# A helical minibinder against an acidic face of a DUF6630 protein

A surface rich in carboxylates poses an awkward problem: its charges are comfortable in water, and a binder must repay the cost of covering them. This site, on a DUF6630 domain-containing protein from Candidatus Collierbacteria, mixes acidic loops with a few aromatic and aliphatic side chains. All structures and outcomes described here are computational predictions, not measured results.

Target sequence: MRLTQSERKAIFDQALGANKSFGVDWNFDAEDVAFNIKQVVPHLDINGVRPKQINGDWIEIVTIEGKDYQFNLDSEIKPLEIVGKANLHLKSTGQTFVLFDSKDDEYCFILISLSELPEYLEKGFIEI

Starting binder: NEELRRIVRTFREKKRRLLRKLREYLKEAPSPEAMKSLVEIYKRKFRRLFERFRSAIERALASQ

This is the structural model for those sequences.
Amino acid sequence: MRLTQSERKAIFDQALGANKSFGVDWNFDAEDVAFNIKQVVPHLDINGVRPKQINGDWIEIVTIEGKDYQFNLDSEIKPLEIVGKANLHLKSTGQTFVLFDSKDDEYCFILISLSELPEYLEKGFIEI
Amino acid sequence: NEELRRIVRTFREKKRRLLRKLREYLKEAPSPEAMKSLVEIYKRKFRRLFERFRSAIERALASQ
């Protein structure tokens, strides 16, 4: 059953207290997003580096479990893009982030088990 | 009021973060062309930040 916005926010806030969620906004860079993921999932091998130029474009690189992913410095959806790549690796060990749509500028992610995913989607959280 | 103060505080915090990142990245830019393109990216980011700030203020005032 779909929850209200306030009920979903309460779940996000409760997860914050349990160190199972984090929030970042659109202007966080890849290093900051990777750092936040690492705090919630300390066993994930994830590291972000400062932007550099590749073929004239400013690119940020996040390495996850030995694989490099490139992101445009100018992207407004970098947090979604980076968490999406992290999910590729987390799903192999039965975990995933879902999105709480805060209705403002903040991206709010909750780490859950994959077995919980149908329940969270039914409640109105968003798959990444 | 409290909502407007929160909006202003949030704007200041986001602006400060963008300026800090720009300064950090400019130190490592490999050429004047790279510096210029970085500045252009951050000009767009600041413009977007200001637009979101203005919209938030307008919404808060409309709800009074």

The binder began as two helices joined by a loop. Helix 1 ran past target residues 25–32 and Arg50, while helix 2 covered the target's Trp58, Leu73 and Trp26 and the acids nearby. Each candidate was built from the running best and compared with it, and edits were carried forward only where stated.

## Helix 2 and the target's tryptophans

The first candidate, L38H with K45F, was strongly disfavored by the calculation. Binder Leu38 had rested against target Trp58, and binder Lys45 had donated a hydrogen bond to the backbone of target Leu73. The edits made a hydrophobic contact more polar and removed that donor, but no reliable pose emerged to show which mattered.

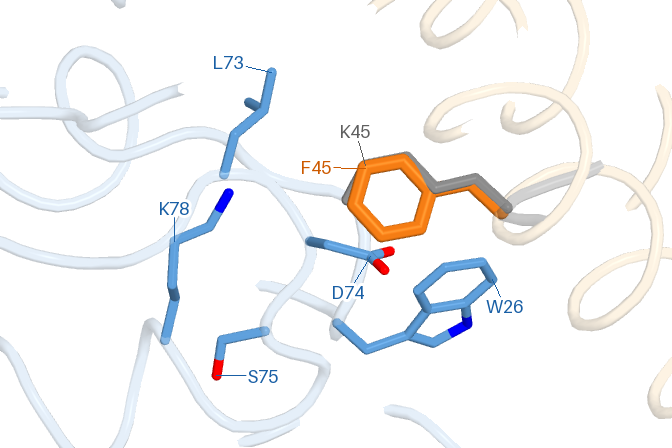
K45F, overlaid on the earlier pose near target Trp26, Leu73 and Lys78, with the old side chain gray, the new one orange and target residues blue. Here and below, any dashes link polar atoms that lie close in one sampled model; the text goes by what most predictions agree on, which may be fewer bonds.

A34I with L49H was predicted to destabilize the complex severely. Binder Ala34 had touched target Gln53 and made a backbone hydrogen bond to target Trp58; isoleucine kept only a side-chain contact with that tryptophan. Binder His49 still met target Trp26, as leucine had. Crowding at 34 or polarity at 49 could have been responsible.

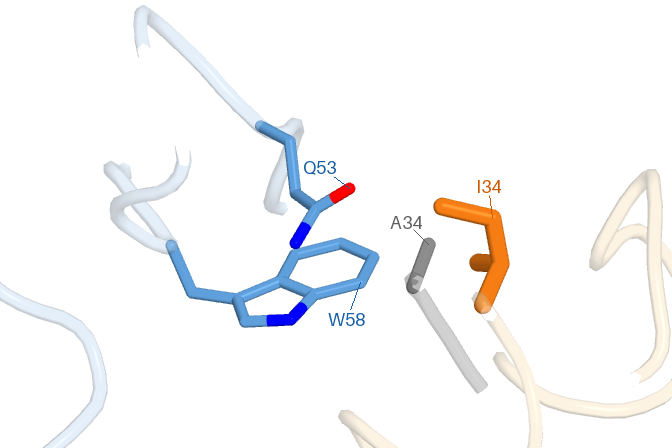
A34I beside target Gln53 and Trp58.

## Charged contacts along both helices

K21E with E24L was predicted to be harmless, though no help. Binder Lys21 exchanged salt bridges to target Asp29 and Asp32 for a like-charge approach, and binder Glu24 lost its bridge to target Arg50. The contacts do not explain this tolerance, although exposed ion pairs often contribute little.

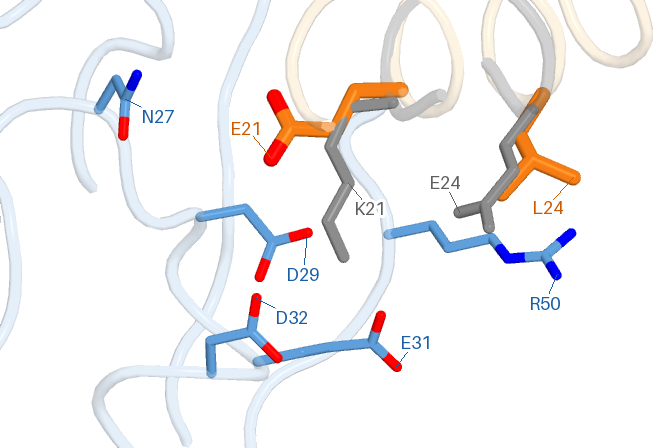
K21E and E24L near target Asp29, Asp32 and Arg50.

The calculation disfavored R44P with L49F. Binder Phe49 stayed against target Trp26, but proline removed binder Arg44's salt bridge to target Asp74. Proline also lacks the amide hydrogen a helix needs, so distortion may explain why more distant contacts disappeared.

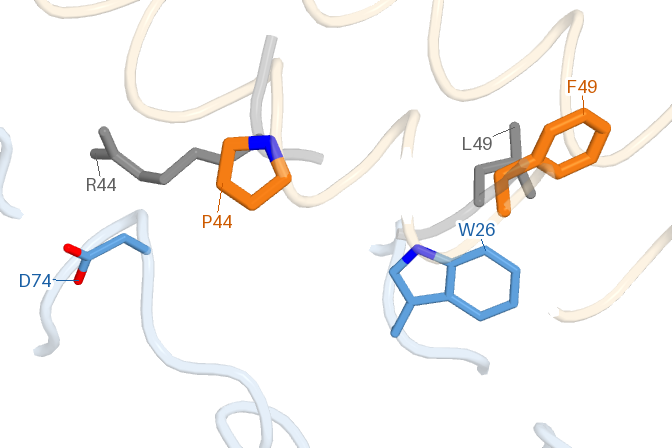
R44P and L49F with target Asp74 and Trp26.

R17I with L18R left predicted affinity about unchanged. Binder position 17 lost its contact with target Phe28, while binder Arg18 stayed against target Asn27 and added a salt bridge to target Asp25. Gains and losses may have cancelled.

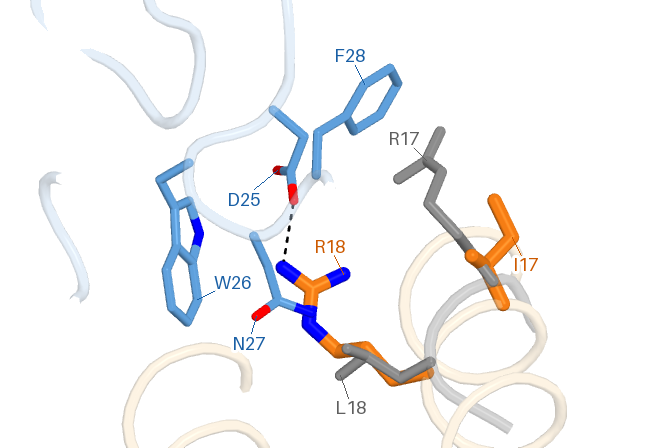
R17I and L18R along target Asp25 to Phe28.

K21R with A34R was expected to reduce affinity. Yet binder Arg21 added target Glu31 to its salt-bridge partners, and binder Arg34 hydrogen-bonded to target Gln53. Binder Ala29 did lose touch with target Trp58, as it had alongside A34I, suggesting that bulk at 34 displaced the loop.

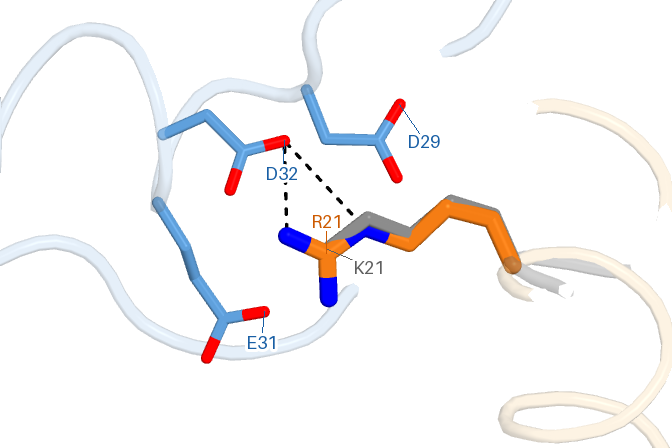
K21R among target Asp29, Glu31 and Asp32.

T10Q with K14G was favored by the calculation and became the running best. Neither residue at binder position 10 made a steady contact, and glycine surrendered binder Lys14's salt bridges to target Asp25 and Asp105. Binder Arg6, however, now paired with target Asp104. Removing a long side chain may have let helix 1 settle differently, though neither edit was tested alone.

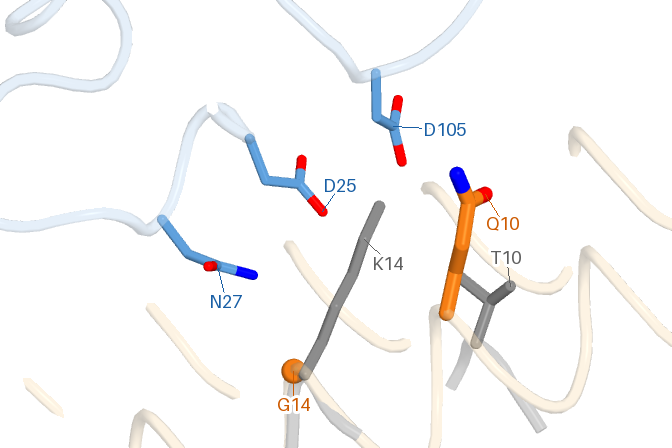
T10Q and K14G near target Asp25, Asn27 and Asp105.

## Around target Pro51, Trp58 and Leu73

Y25K with K45M was predicted to be very harmful. Binder Tyr25 had hydrogen-bonded to target Asp29 while lying against target Arg50 and Pro51, a double role poorly suited to lysine. Methionine could not supply binder Lys45's bond to the target backbone. Both explanations remain tentative, since the model found no convincing pose.

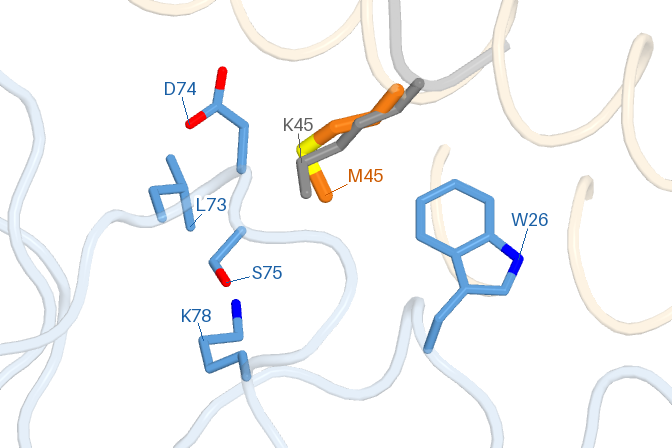
K45M with target Trp26, Leu73, Asp74 and Lys78.

Predicted affinity fell with E24D and L38F. The shorter binder Asp24 no longer reached target Arg50. Binder Phe38 spread beyond target Trp58 to Pro51 and Leu73, while binder Tyr25 lost its original partners and shifted to target Trp58. The larger ring probably intruded on the tyrosine's space.

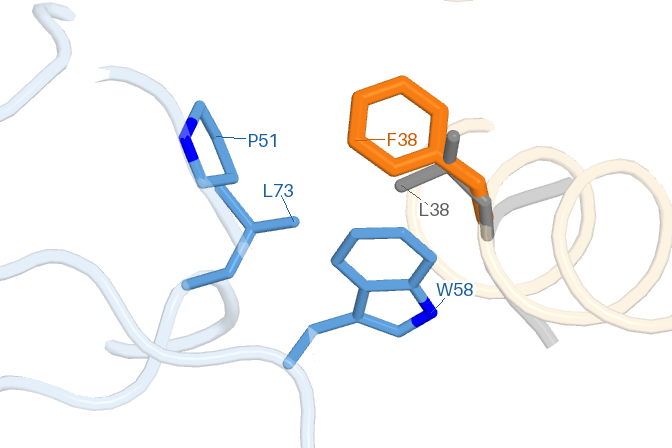
L38F among target Pro51, Trp58 and Leu73.

The calculation went heavily against A34M with I41N. Binder Met34 made fuller contact with target Gln53 and Trp58. Binder Ile41 had spanned target Trp58, Leu73 and Asp74; asparagine hydrogen-bonded to the aspartate but let go of the tryptophan. That bond was probably poor compensation for lost hydrophobic cover, although bulk at 34 may also have hurt.

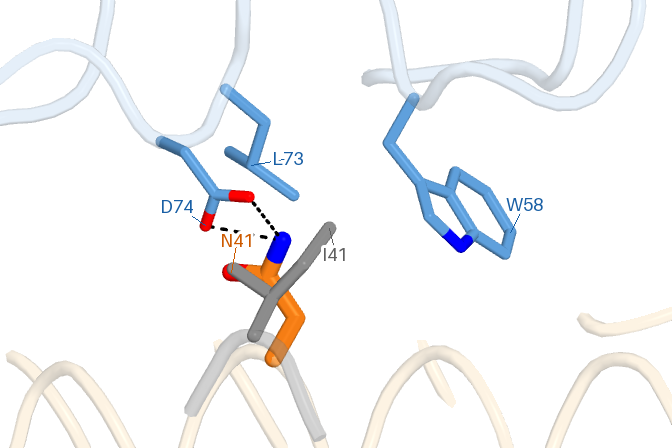
I41N facing target Trp58, Leu73 and Asp74.

Together, L18V, P30A and L49I were predicted to destabilize the complex. Binder Val18 touched target Asn27, binder Ile49 retained target Trp26, and the loop edit cost only glancing contacts with target Gln53 and Trp58. These changes explain little, but valine and isoleucine suit helices less well than leucine does.

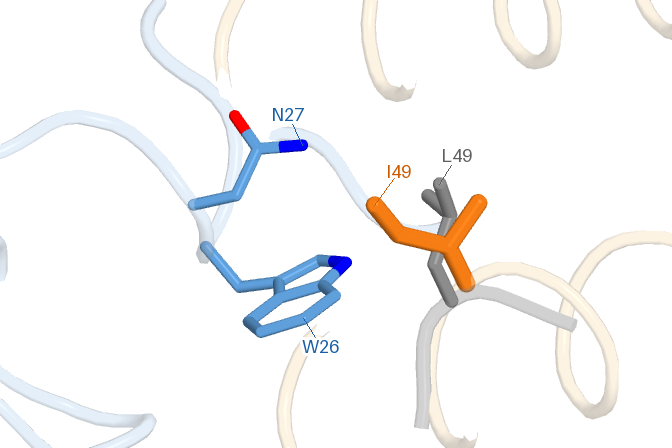
L49I beside target Trp26 and Asn27.

Y25I with E28S was also disfavored. Binder Ile25 touched target Pro51 and Trp58 but had no hydroxyl for target Asp29. Binder Ser28 could not replace glutamate's salt bridge to target Arg50, and binder Glu24 lost its bridge too. Hydrophobic contact apparently did not make up for these polar losses.

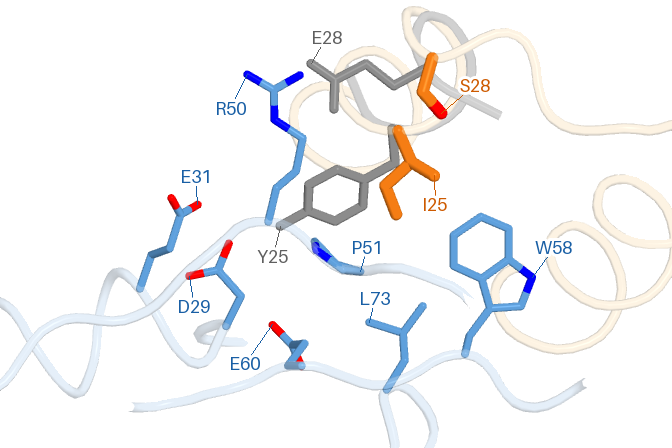
Y25I and E28S near target Asp29, Arg50, Pro51 and Trp58.

## The target's Asp25–Asp32 stretch and its neighbors

R17Y with E28D was expected to enhance affinity, and both edits were carried forward. Binder Arg17 had contacted target Asn27 and Phe28. Tyrosine lay against both and added hydrogen bonds to target Asp32 and the backbone of target Asp29, while binder Asp28 preserved the bridge to target Arg50. A ring with a polar tip suits this mixed surface, making tyrosine the likelier, though unproven, contributor.

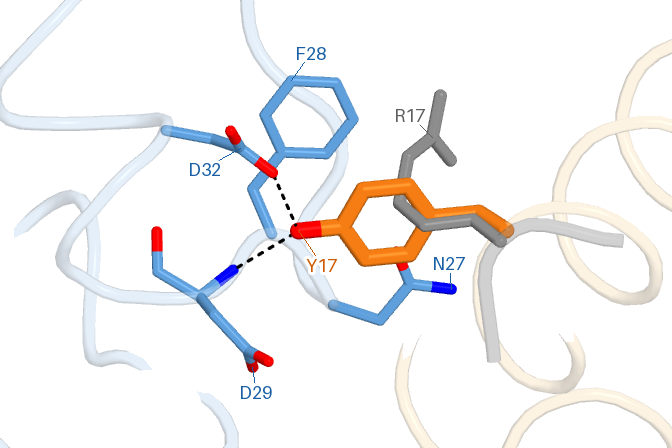
R17Y with target Asn27, Phe28, Asp29 and Asp32.

Y17W with I41F was predicted to destabilize the complex greatly. Tryptophan removed binder Tyr17's hydroxyl, and phenylalanine added bulk where binder Ile41 had fitted against target Trp58 and Leu73. Either could have spoiled the fit, but no trustworthy pose was obtained.

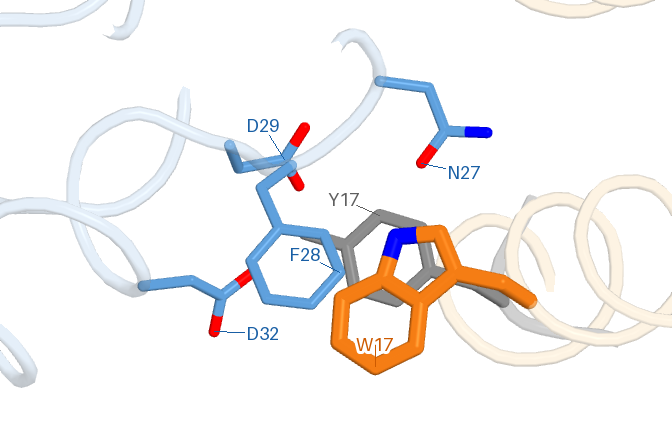
Y17W beside target Asn27, Phe28, Asp29 and Asp32.

The calculation was indifferent to G14S with K45R. Binder Ser14 gained a hydrogen bond to target Asp25, and binder position 45 switched its backbone partner from target Leu73 to Asn27. Unlike phenylalanine and methionine, arginine remained a charged donor, which may explain the tolerance.

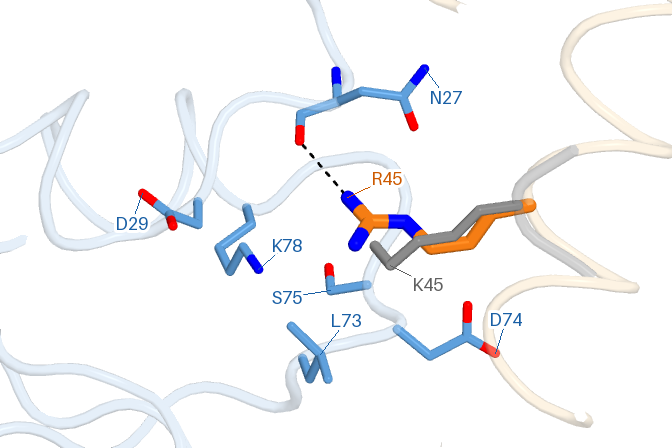
K45R near target Asn27, Leu73 and Lys78.

G14S, now with Y42F and L61I, was predicted to be helpful, giving a new running best. Binder Ser14 again bonded to target Asp25. Binder position 42 lost its hydrogen bond to target Asp29, but binder Tyr17 and Lys21 gained polar contacts with that acid. Binder position 61 stayed clear of the target. The benefit may have come from this rearrangement, and cannot be assigned to serine alone.

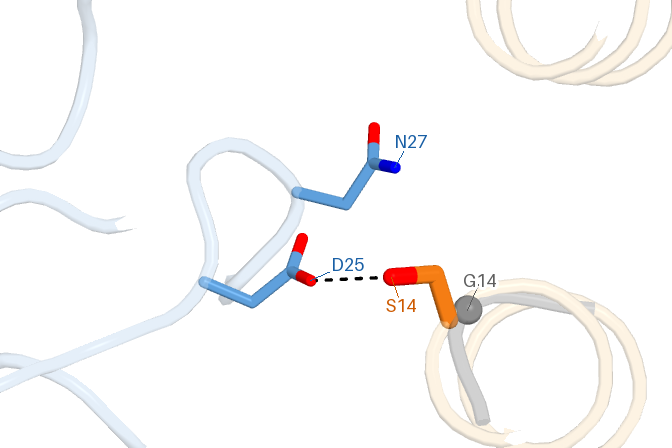
G14S beside target Asp25 and Asn27.

## Near target Glu76 and Asp105

Q10M, K21I and R48F together were expected to weaken binding. Binder position 10 remained peripheral, and Ile21 lost lysine's bridges to target Asp29 and Asp32. Binder Phe48 still covered target Trp26 but could not pair with target Asp74 or Glu76; binder Arg52 also released the latter. Since an earlier candidate tolerated losing Lys21, position 48 is the stronger suspect.

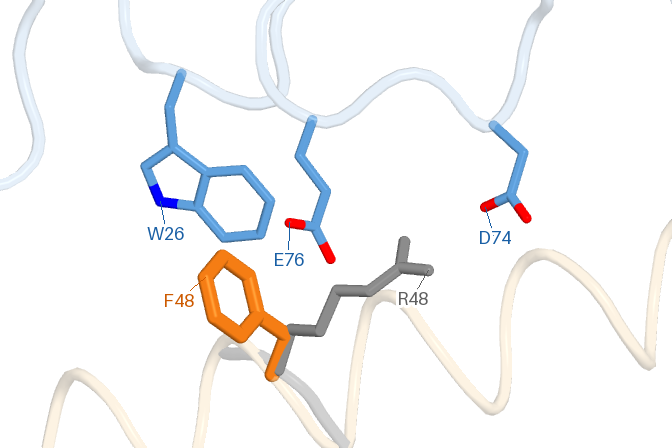
R48F with target Trp26, Asp74 and Glu76.

S14D with L18I was predicted to be harmful. Binder Ile18 kept leucine's contact with target Asn27, but Asp14 replaced a hydrogen bond with negative charge close to target Asp25 and Asp105. Repulsion plausibly shifted the helix, since binder Arg6 also lost target Asp104.

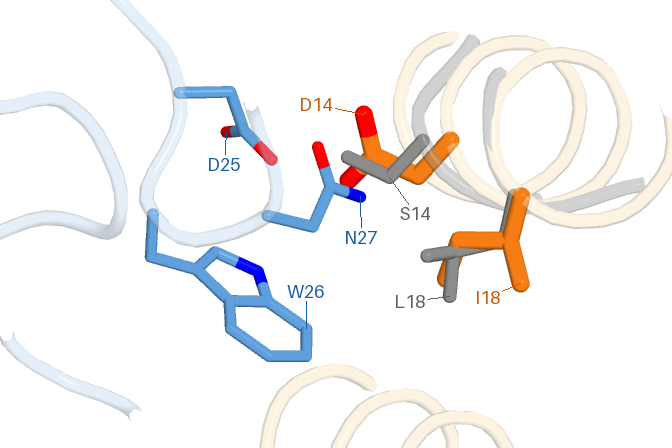
S14D and L18I along target Asp25, Trp26 and Asn27.

## What this target wants

The best design overall carried T10Q, K14S (by way of glycine), R17Y, E28D, Y42F and L61I. The calculation favored it strongly over the start and modelled its interface with confidence.

Final binder: NEELRRIVRQFRESKRYLLRKLREYLKDAPSPEAMKSLVEIFKRKFRRLFERFRSAIERAIASQ

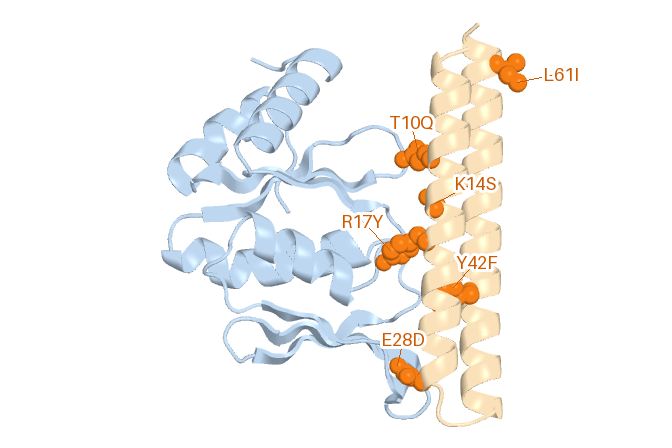
The final complex, with the target pale blue, the binder pale orange and side chains that differ from the start as orange spheres.

Because edits always came in groups, preferences at single positions are inferences. On helix 1, the predictions favor a small, uncharged residue at 14, tyrosines at 17 and 25 that combine ring contact with hydrogen bonds around target Asp29, and an acid at 28 facing target Arg50. On helix 2, they favor alanine at 34, aliphatic Leu38 and Ile41 over target Trp58, and a basic donor at 45. Binder Arg44, Arg48 and Arg52 meet the target's acids, with the last two also covering target Trp26.

The predictions argue against bulk at binder position 34, aromatic or polar replacements at 38 and 41, an acid at 14, and proline within helix 2. Every candidate that replaced binder Leu49 was also disfavored. Extra salt bridges were no guarantee of a predicted gain: on this acidic face, the fit of each side chain appeared to matter as much as its charge.